# Editing a minibinder against an AsnC/Lrp ligand binding domain

The target is a transcription regulator AsnC/Lrp ligand binding domain-containing protein from Nitrososphaerota.

Target sequence: MDIDESQLGFGVKAYVGINRDPKFKTDIHESLLEIPEIDRIIEVTGRFDLMVGALAEDLEQLHNIVVDKIGKIDGIQNTETFVELERTEKSPMYLSN

Starting binder sequence: SRKGKILGLLKEILRVMREILKMPASSADEAFELALGIFEKSFAVVGKDPQLDAIYEEYRRAAAAKNRTPADAVAVLNRLFTILQGKMN

Modelled complex:
């Protein structure tokens, strides 16, 4: 079932790349789970440790989520916000034998 | 207000990035000109700032690259978005 976030009152979708102090790994994960606007927490390889999906009504709420909620968690060293500009949804096609 | 002006810049950055996304690869000059305009407005609102200076140097390097693309301008604008977002407080 595809749900357009705008149909739920969210005008902005973003992903937040996070670098963290590894000694706070569990505490950060638990704190992120408490933030209602976050819809996914992804451990990644590369220049970030986490990619976190966030849903916001507007840019002011996005600032609140990123700076005032995520940014206040002990052990977060750096964040970068990636705002979704356009999304194409596609189901993977599988060929059966 | 300063917060309101920064919110306006963030909205304009999104609009410009969406516009650049539609550009063909041959339009890198136009993409970088749009990005420059945003940087000029950002300095006017924020003033002297080491984070803005650093991102502007990234803009200059990307703009000077031999094989620059419109996507390179989007990447720099997205880093500017993060910086400005942090300055709304």
């Amino acid at each position: 079932m595809d749900i357009d976030e705008s149909q739920l009152g969210f005008g902005v979708k973003a992903y937040v790349g996070i670098n963290r102090d590894p000694k706070f790994k569990t505490d950060i994960h638990e704190s992120l789970l408490e933030i209602p606007e976050i819809d996914r927490i992804i451990e990644v390889t590369g220049r970030f440790d986490l990619m976190v999906g966030a849903l916001a009504e507007d840019l002011e709420q996005l600032h609140n989520i990123v700076v005032d909620k995520i940014g206040k968690i002990d052990g977060i060293q750096n964040t970068e916000t990636f705002v979704e500009l356009e999304r194409t949804e596609k189901s993977p096609m599988y060929l059966s034998n | 207000s300063r917060k309101g002006k920064i919110l306006g810049l963030l909205k304009e950055i999104l609009r410009v990035m969406r516009e650049i996304l539609k550009m063909p690869a041959s339009s890198a000059d136009e993409a970088f000109e749009l990005a420059l305009g945003i940087f000029e407005k950002s300095f006017a609102v924020v003033g002297k700032d080491p984070q803005l200076d650093a991102i502007y140097e990234e803009y200059r390097r990307a703009a000077a690259a031999k094989n620059r693309t419109p996507a390179d301008a989007v990447a720099v604008l997205n880093r500017l978005f993060t910086i400005l977002q942090g300055k709304m407080n």

Every complex described here is modeled, and every binding outcome is a prediction, not a measurement.

## The contacts around target Leu59 and Val83

Trial 1 makes the edits R18I, F81T and N89L. The predicted binding verdict is strongly unfavorable against the starting design, which is the first baseline. There, binder Phe81 in helix 4 rests against target Leu59, Leu62, Thr81 and Val83. Binder Arg18 hydrogen-bonds to the backbone of target Leu85, and binder Asn89 to target His63. The variant has no reliable placement, so shrinking the ring and removing these polar side chains are only possible causes.

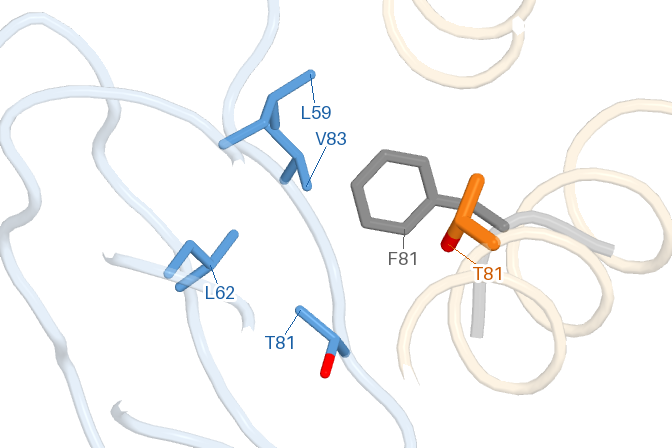
F81T beside target Leu59, Leu62, Thr81 and Val83, with the old side chain gray, the new one orange and target residues blue. The close-ups each come from a single predicted structure, whose polar contacts are dashed; the text counts only contacts that most of the models share.

Trial 2 brings L10V, T82H and M88N. Judged against the baseline, the variant's modeled hold on the target is far looser. In the baseline, binder Thr82 lies against target Glu80 and hydrogen-bonds to the backbone of target Thr81. Binder Met88 contacts target His63, and binder Leu10 grazes target Leu59. Histidine may be too bulky beside the target strand, but the variant's position is too uncertain to tell.

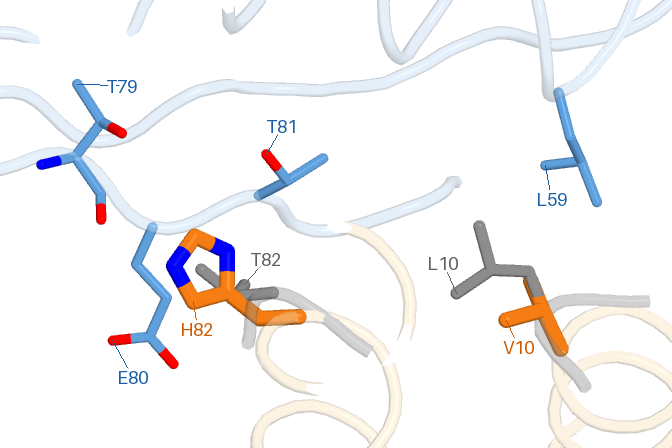
T82H and L10V near target Leu59, Thr79, Glu80 and Thr81.

In trial 3, L10Q, S27A and A65S together strengthen predicted binding. Binder Gln10 only brushes target Leu59, as leucine did, and loop positions 27 and 65 make no lasting target contact. Some interactions even disappear, including the salt bridge from binder Arg79 to target Glu80. The contacts do not explain the gain. All three edits enter the baseline.

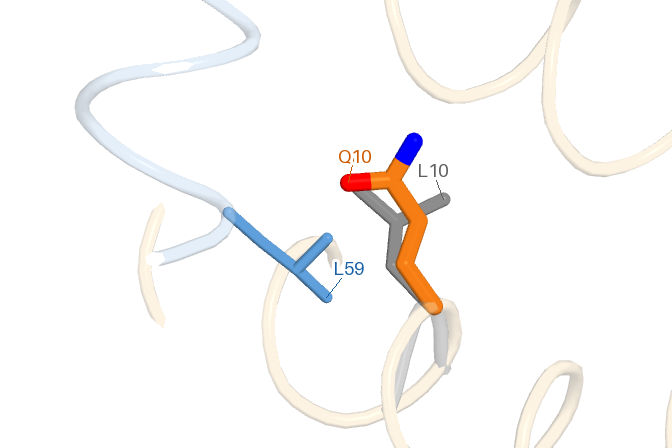
L10Q next to target Leu59.

Trial 4 tries R18G and F81Y, and binding drops, per the model. Binder Gly18 has no side chain to lay against target Leu85. Binder Tyr81 keeps contact with target Thr81 and Val83 but loses Leu59 and Leu62. Its hydroxyl may suit this nonpolar patch poorly, though glycine could also destabilize helix 1. The baseline stands.

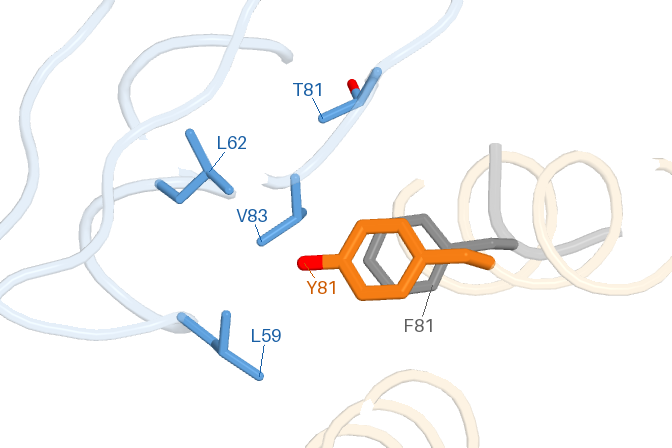
F81Y among target Leu59, Leu62, Thr81 and Val83.

## Target His63 and the flanks of the interface

For trial 5, with Q10M and Q85L, we'd expect binding to be stronger than the baseline's. Binder Met10 makes solid contact with target Leu59, which glutamine only skimmed. Binder Leu85, in helix 4, gives up glutamine's hydrogen bond to target Thr81 and nestles among target Leu62, His63, Val66 and Thr81, keeping its backbone hydrogen bond to His63. Both edits plausibly help by covering nonpolar surface, and both are carried forward.

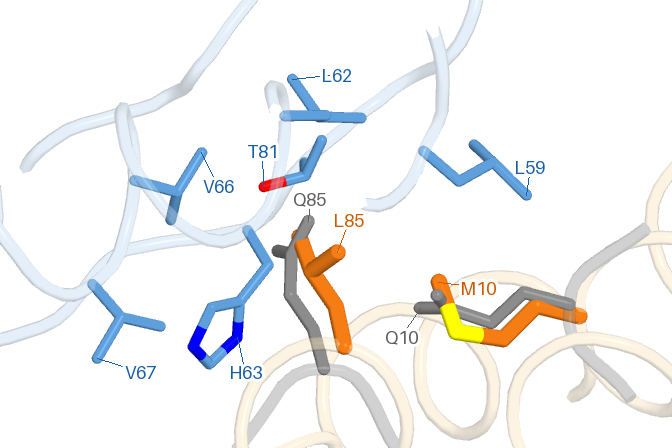
Q85L and Q10M with target Leu59, Leu62, His63, Val66 and Thr81.

Trial 6 pairs N78S with L85Y, and the computed verdict is strongly unfavorable. Binder Asn78 hydrogen-bonds to target Glu80 and the backbone of Thr81 and touches Phe82, whereas the shorter serine holds none of these. Binder Tyr85 hydrogen-bonds to target Thr81 but leaves Leu62, His63 and Val66, perhaps because the ring is too large for leucine's niche. The binder shifts, and its Lys3 loses a salt bridge to target Glu60. Neither edit is kept.

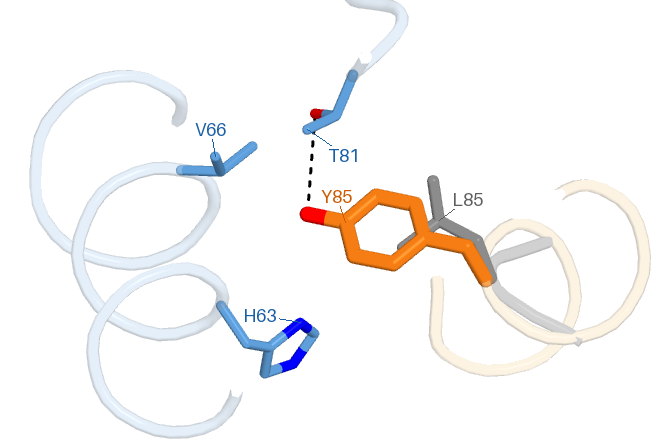
L85Y near target His63, Val66 and Thr81, with the old binder overlaid on the new pose.

Trial 7 combines K3I, L14Y and N89T. The variant's predicted hold is much looser than the baseline's. Isoleucine cannot replace the salt bridge from binder Lys3 to target Glu60. Binder Tyr14 still meets target Val83 but trades Leu59 for Leu85, while binder Thr89 gains contact with target His63. The lost charge pair and the extra bulk at position 14 are both plausible costs. The baseline is unchanged.

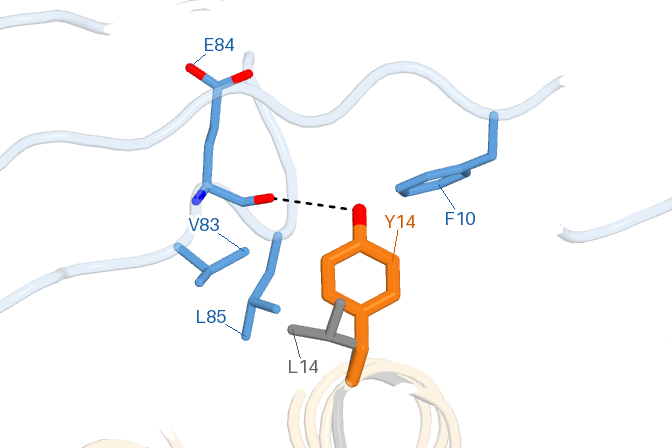
L14Y near target Phe10, Val83, Glu84 and Leu85, with the old binder overlaid on the new pose.

In trial 8, K11S, L21E and M88R sharply weaken modeled binding. Binder positions 11 and 21 only graze target Leu59 and Leu85, respectively, both before and after. The clearer change is in the binder's tail, where Met88 lies against target Glu60 and His63 but Arg88 merely brushes target Asp68. Losing methionine's close fit may matter, although no trial tests that alone. The edits are dropped.

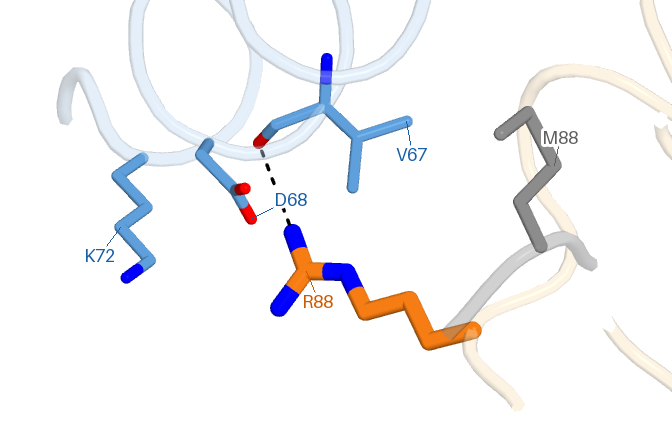
M88R near target Val67, Asp68 and Lys72, with the old binder overlaid on the new pose.

## Helix 1 and the target loop at Leu85

Trial 9 tries L21K and Y59R, and binding rises, per the model. Binder Lys21 has the same glancing contact with target Leu85 as leucine, and binder position 59, in helix 3, has no steady target contact either way. Binder Arg18 regains its hydrogen bond to the backbone of target Leu85. Added positive charge might also suit this acidic target, but no new direct contact from either edit accounts for the gain. Both join the baseline.

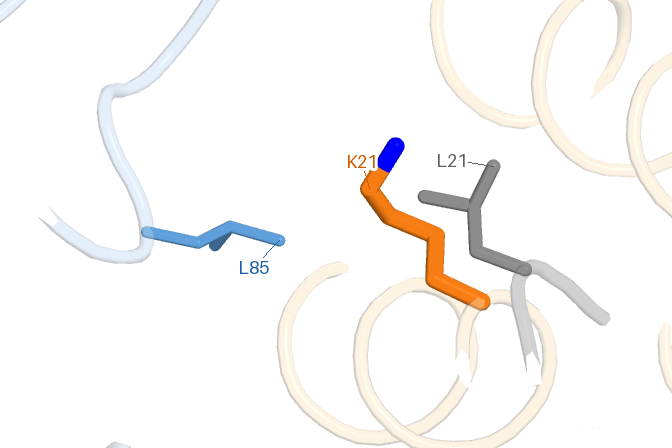
L21K beside target Leu85.

For trial 10, with R18N and F81N, we'd expect weaker binding than the baseline's. Binder Asn18 still touches target Leu85 but lacks arginine's hydrogen bond to that backbone and its salt bridge to target Glu86. Binder Asn81 loses the ring's contacts with target Leu59 and Val83. Asparagine seems too short for the first role and too small and polar for the second. Neither edit stays.

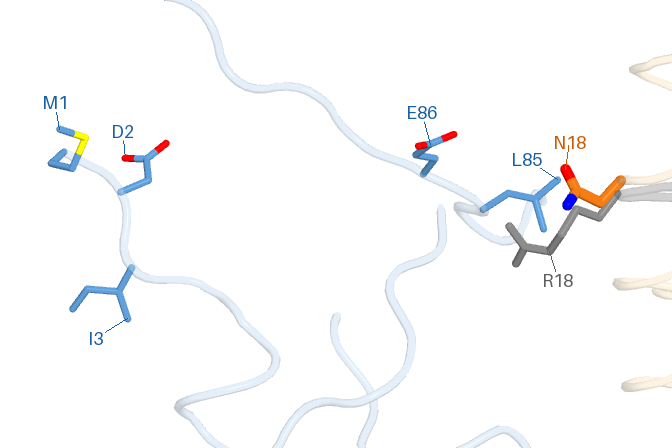
R18N near target Met1, Asp2, Ile3, Leu85 and Glu86.

Trial 11 makes L7V and N78K, and the predicted verdict is heavily unfavorable. The model cannot settle on a placement for this variant. In the baseline, binder Leu7 covers target Leu59 and binder Asn78 hydrogen-bonds along the target strand. Valine has less reach, and lysine lacks the compact amide that both donates and accepts hydrogen bonds, so either could be responsible. The baseline stands.

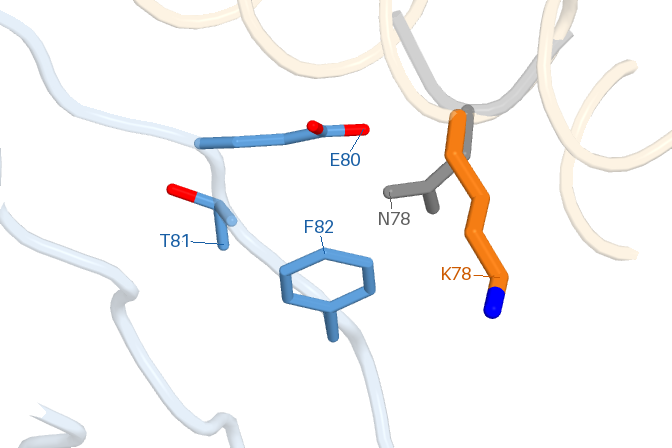
N78K by target Glu80, Thr81 and Phe82, with the variant overlaid on the earlier pose.

Trial 12 introduces L14V, R79E and L85V. Against the baseline, its computed hold is far looser. Binder Val14 keeps contact with target Val83. Binder Glu79 replaces a salt bridge to target Glu80 with a like charge, though it also removes arginine's repulsive approach to target Arg47. Binder Val85 retains target His63 and Val66 but loses Leu62 and Thr81, suggesting that it underfills the niche. None is kept.

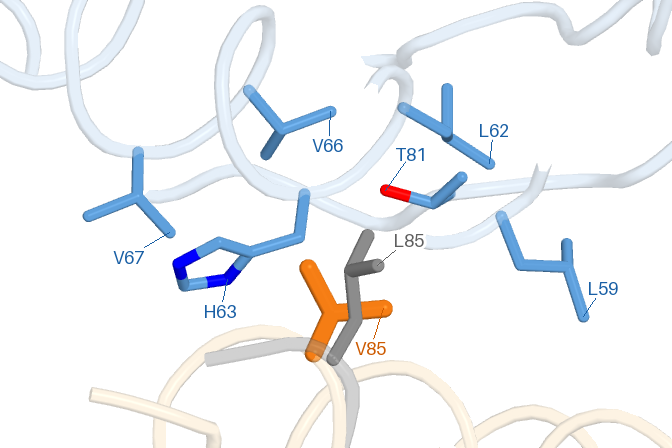
L85V among target Leu62, His63, Val66 and Thr81.

In trial 13, K3M and L14V weaken predicted binding. Uncharged binder Met3 loses the salt bridge to target Glu60. Binder Val14 this time loses target Val83 and only skims Ile3, Leu8 and Leu85. As in trial 7, positions 3 and 14 change together, so their costs cannot be separated. The baseline remains.

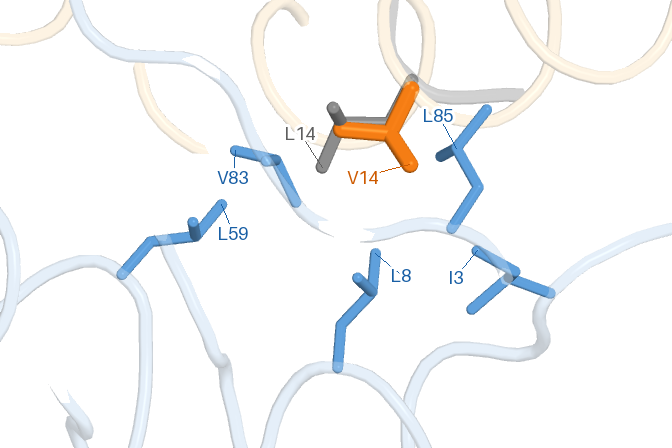
L14V near target Ile3, Leu8, Val83 and Leu85.

## The target strand and neighboring helix

Trial 14 tries T82N and M88Y, and modeled binding drops. Binder Asn82 preserves threonine's contacts and sits closer against target Thr81. Binder Tyr88 adds a backbone hydrogen bond to target His63 but loses target Leu59. Elsewhere, binder Lys3 parts from target Glu60 and binder Asn78 loses its hydrogen bond to target Glu80. These indirect losses may outweigh the local gains, and the edits are discarded.

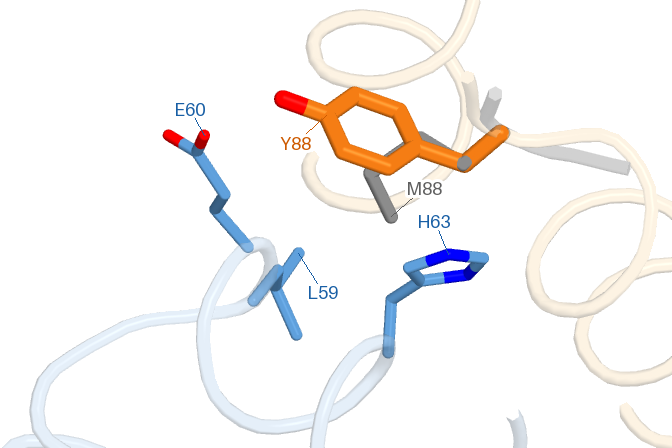
M88Y beside target Leu59, Glu60 and His63.

For trial 15, with L14Y, N78E and R79K, we'd expect far weaker binding than the baseline's. No trustworthy complex emerges, so the new contacts are unknown. Binder Glu78 would put a negative charge where asparagine hydrogen-bonds to target Glu80, and binder Tyr14 might crowd target Val83. Lysine at binder position 79 at least preserves the charge. The baseline is retained.

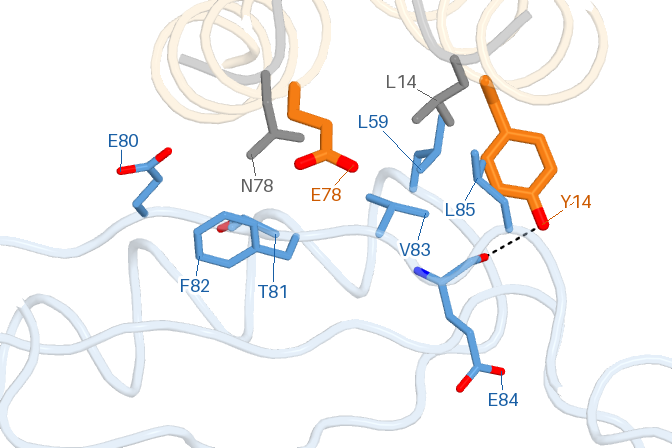
L14Y and N78E along target Glu80 to Leu85, with target Leu59 also drawn.

Trial 16 pairs K11Q with F81I, and the computed verdict is strongly unfavorable. Binder position 11 just grazes target Leu59 with either side chain. Binder Ile81 loses target Leu59 and scarcely reaches Val83, while binder Thr82 and Met88 lose target Glu80 and Glu60, respectively. Being nonpolar seems insufficient at position 81, where the ring's size and shape probably matter. Neither edit is kept.

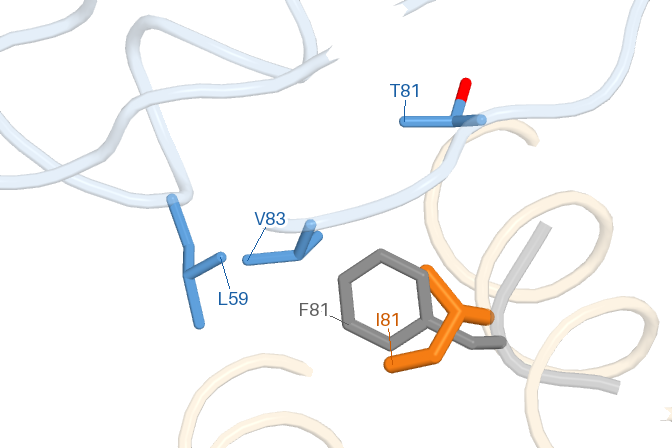
F81I near target Leu59, Thr81 and Val83.

Trial 17 makes K11W and R79K. The variant's predicted hold is neither firmer nor looser than the baseline's. Binder Trp11 gains real contact with target Leu59. Binder Lys79 loses both the salt bridge to target Glu80 and the unfavorable approach to target Arg47. These effects may cancel, or each may be small. The baseline stays.

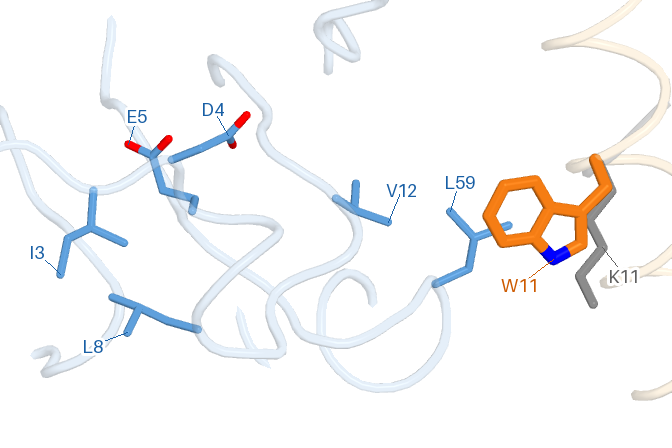
K11W near target Ile3, Glu5, Leu8, Val12 and Leu59.

## The whole interface

The best design is the one from trial 9, carrying L10M, L21K, S27A, Y59R, A65S and Q85L. Its interface is modeled with confidence, and its predicted binding is far better than the starting design's.

Final binder sequence: SRKGKILGLMKEILRVMREIKKMPASAADEAFELALGIFEKSFAVVGKDPQLDAIYEERRRAAASKNRTPADAVAVLNRLFTILLGKMN

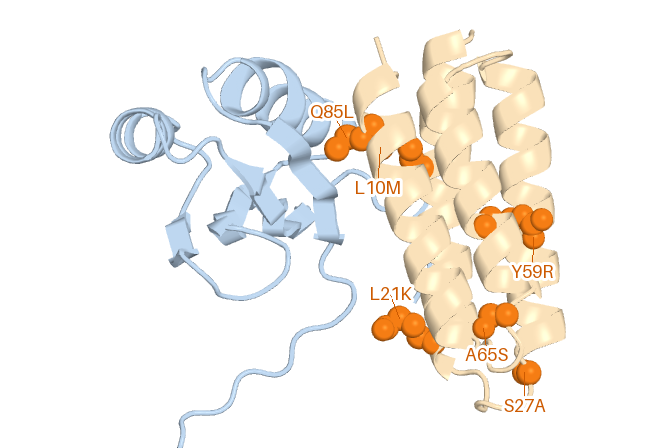
The final complex, with the target pale blue, the binder pale orange and side chains that differ from the start as orange spheres.

Every trial changes several residues, so preferences at single positions are inferences. The predictions favor a nonpolar center, with binder Leu7, Met10, Leu14, Phe81 and Met88 covering target Leu59 and Val83, and binder Leu85 filling the niche by target Leu62, His63 and Val66. Along the target strand at Glu80 and Thr81, they favor compact hydrogen-bonding side chains, namely binder Asn78 and Thr82. At the edges they favor long, positive side chains, with binder Lys3 facing target Glu60 and binder Arg18 reaching the target's Leu85 backbone and Glu86. Binder positions 11 and 79 appear more tolerant, accepting tryptophan and lysine together.

The predictions argue against replacing binder Phe81 or Asn78, removing the charge at binder positions 3 or 18, placing acidic side chains opposite target Glu80, and exchanging binder Leu14 or Leu85 for the shorter valine or the bulkier tyrosine.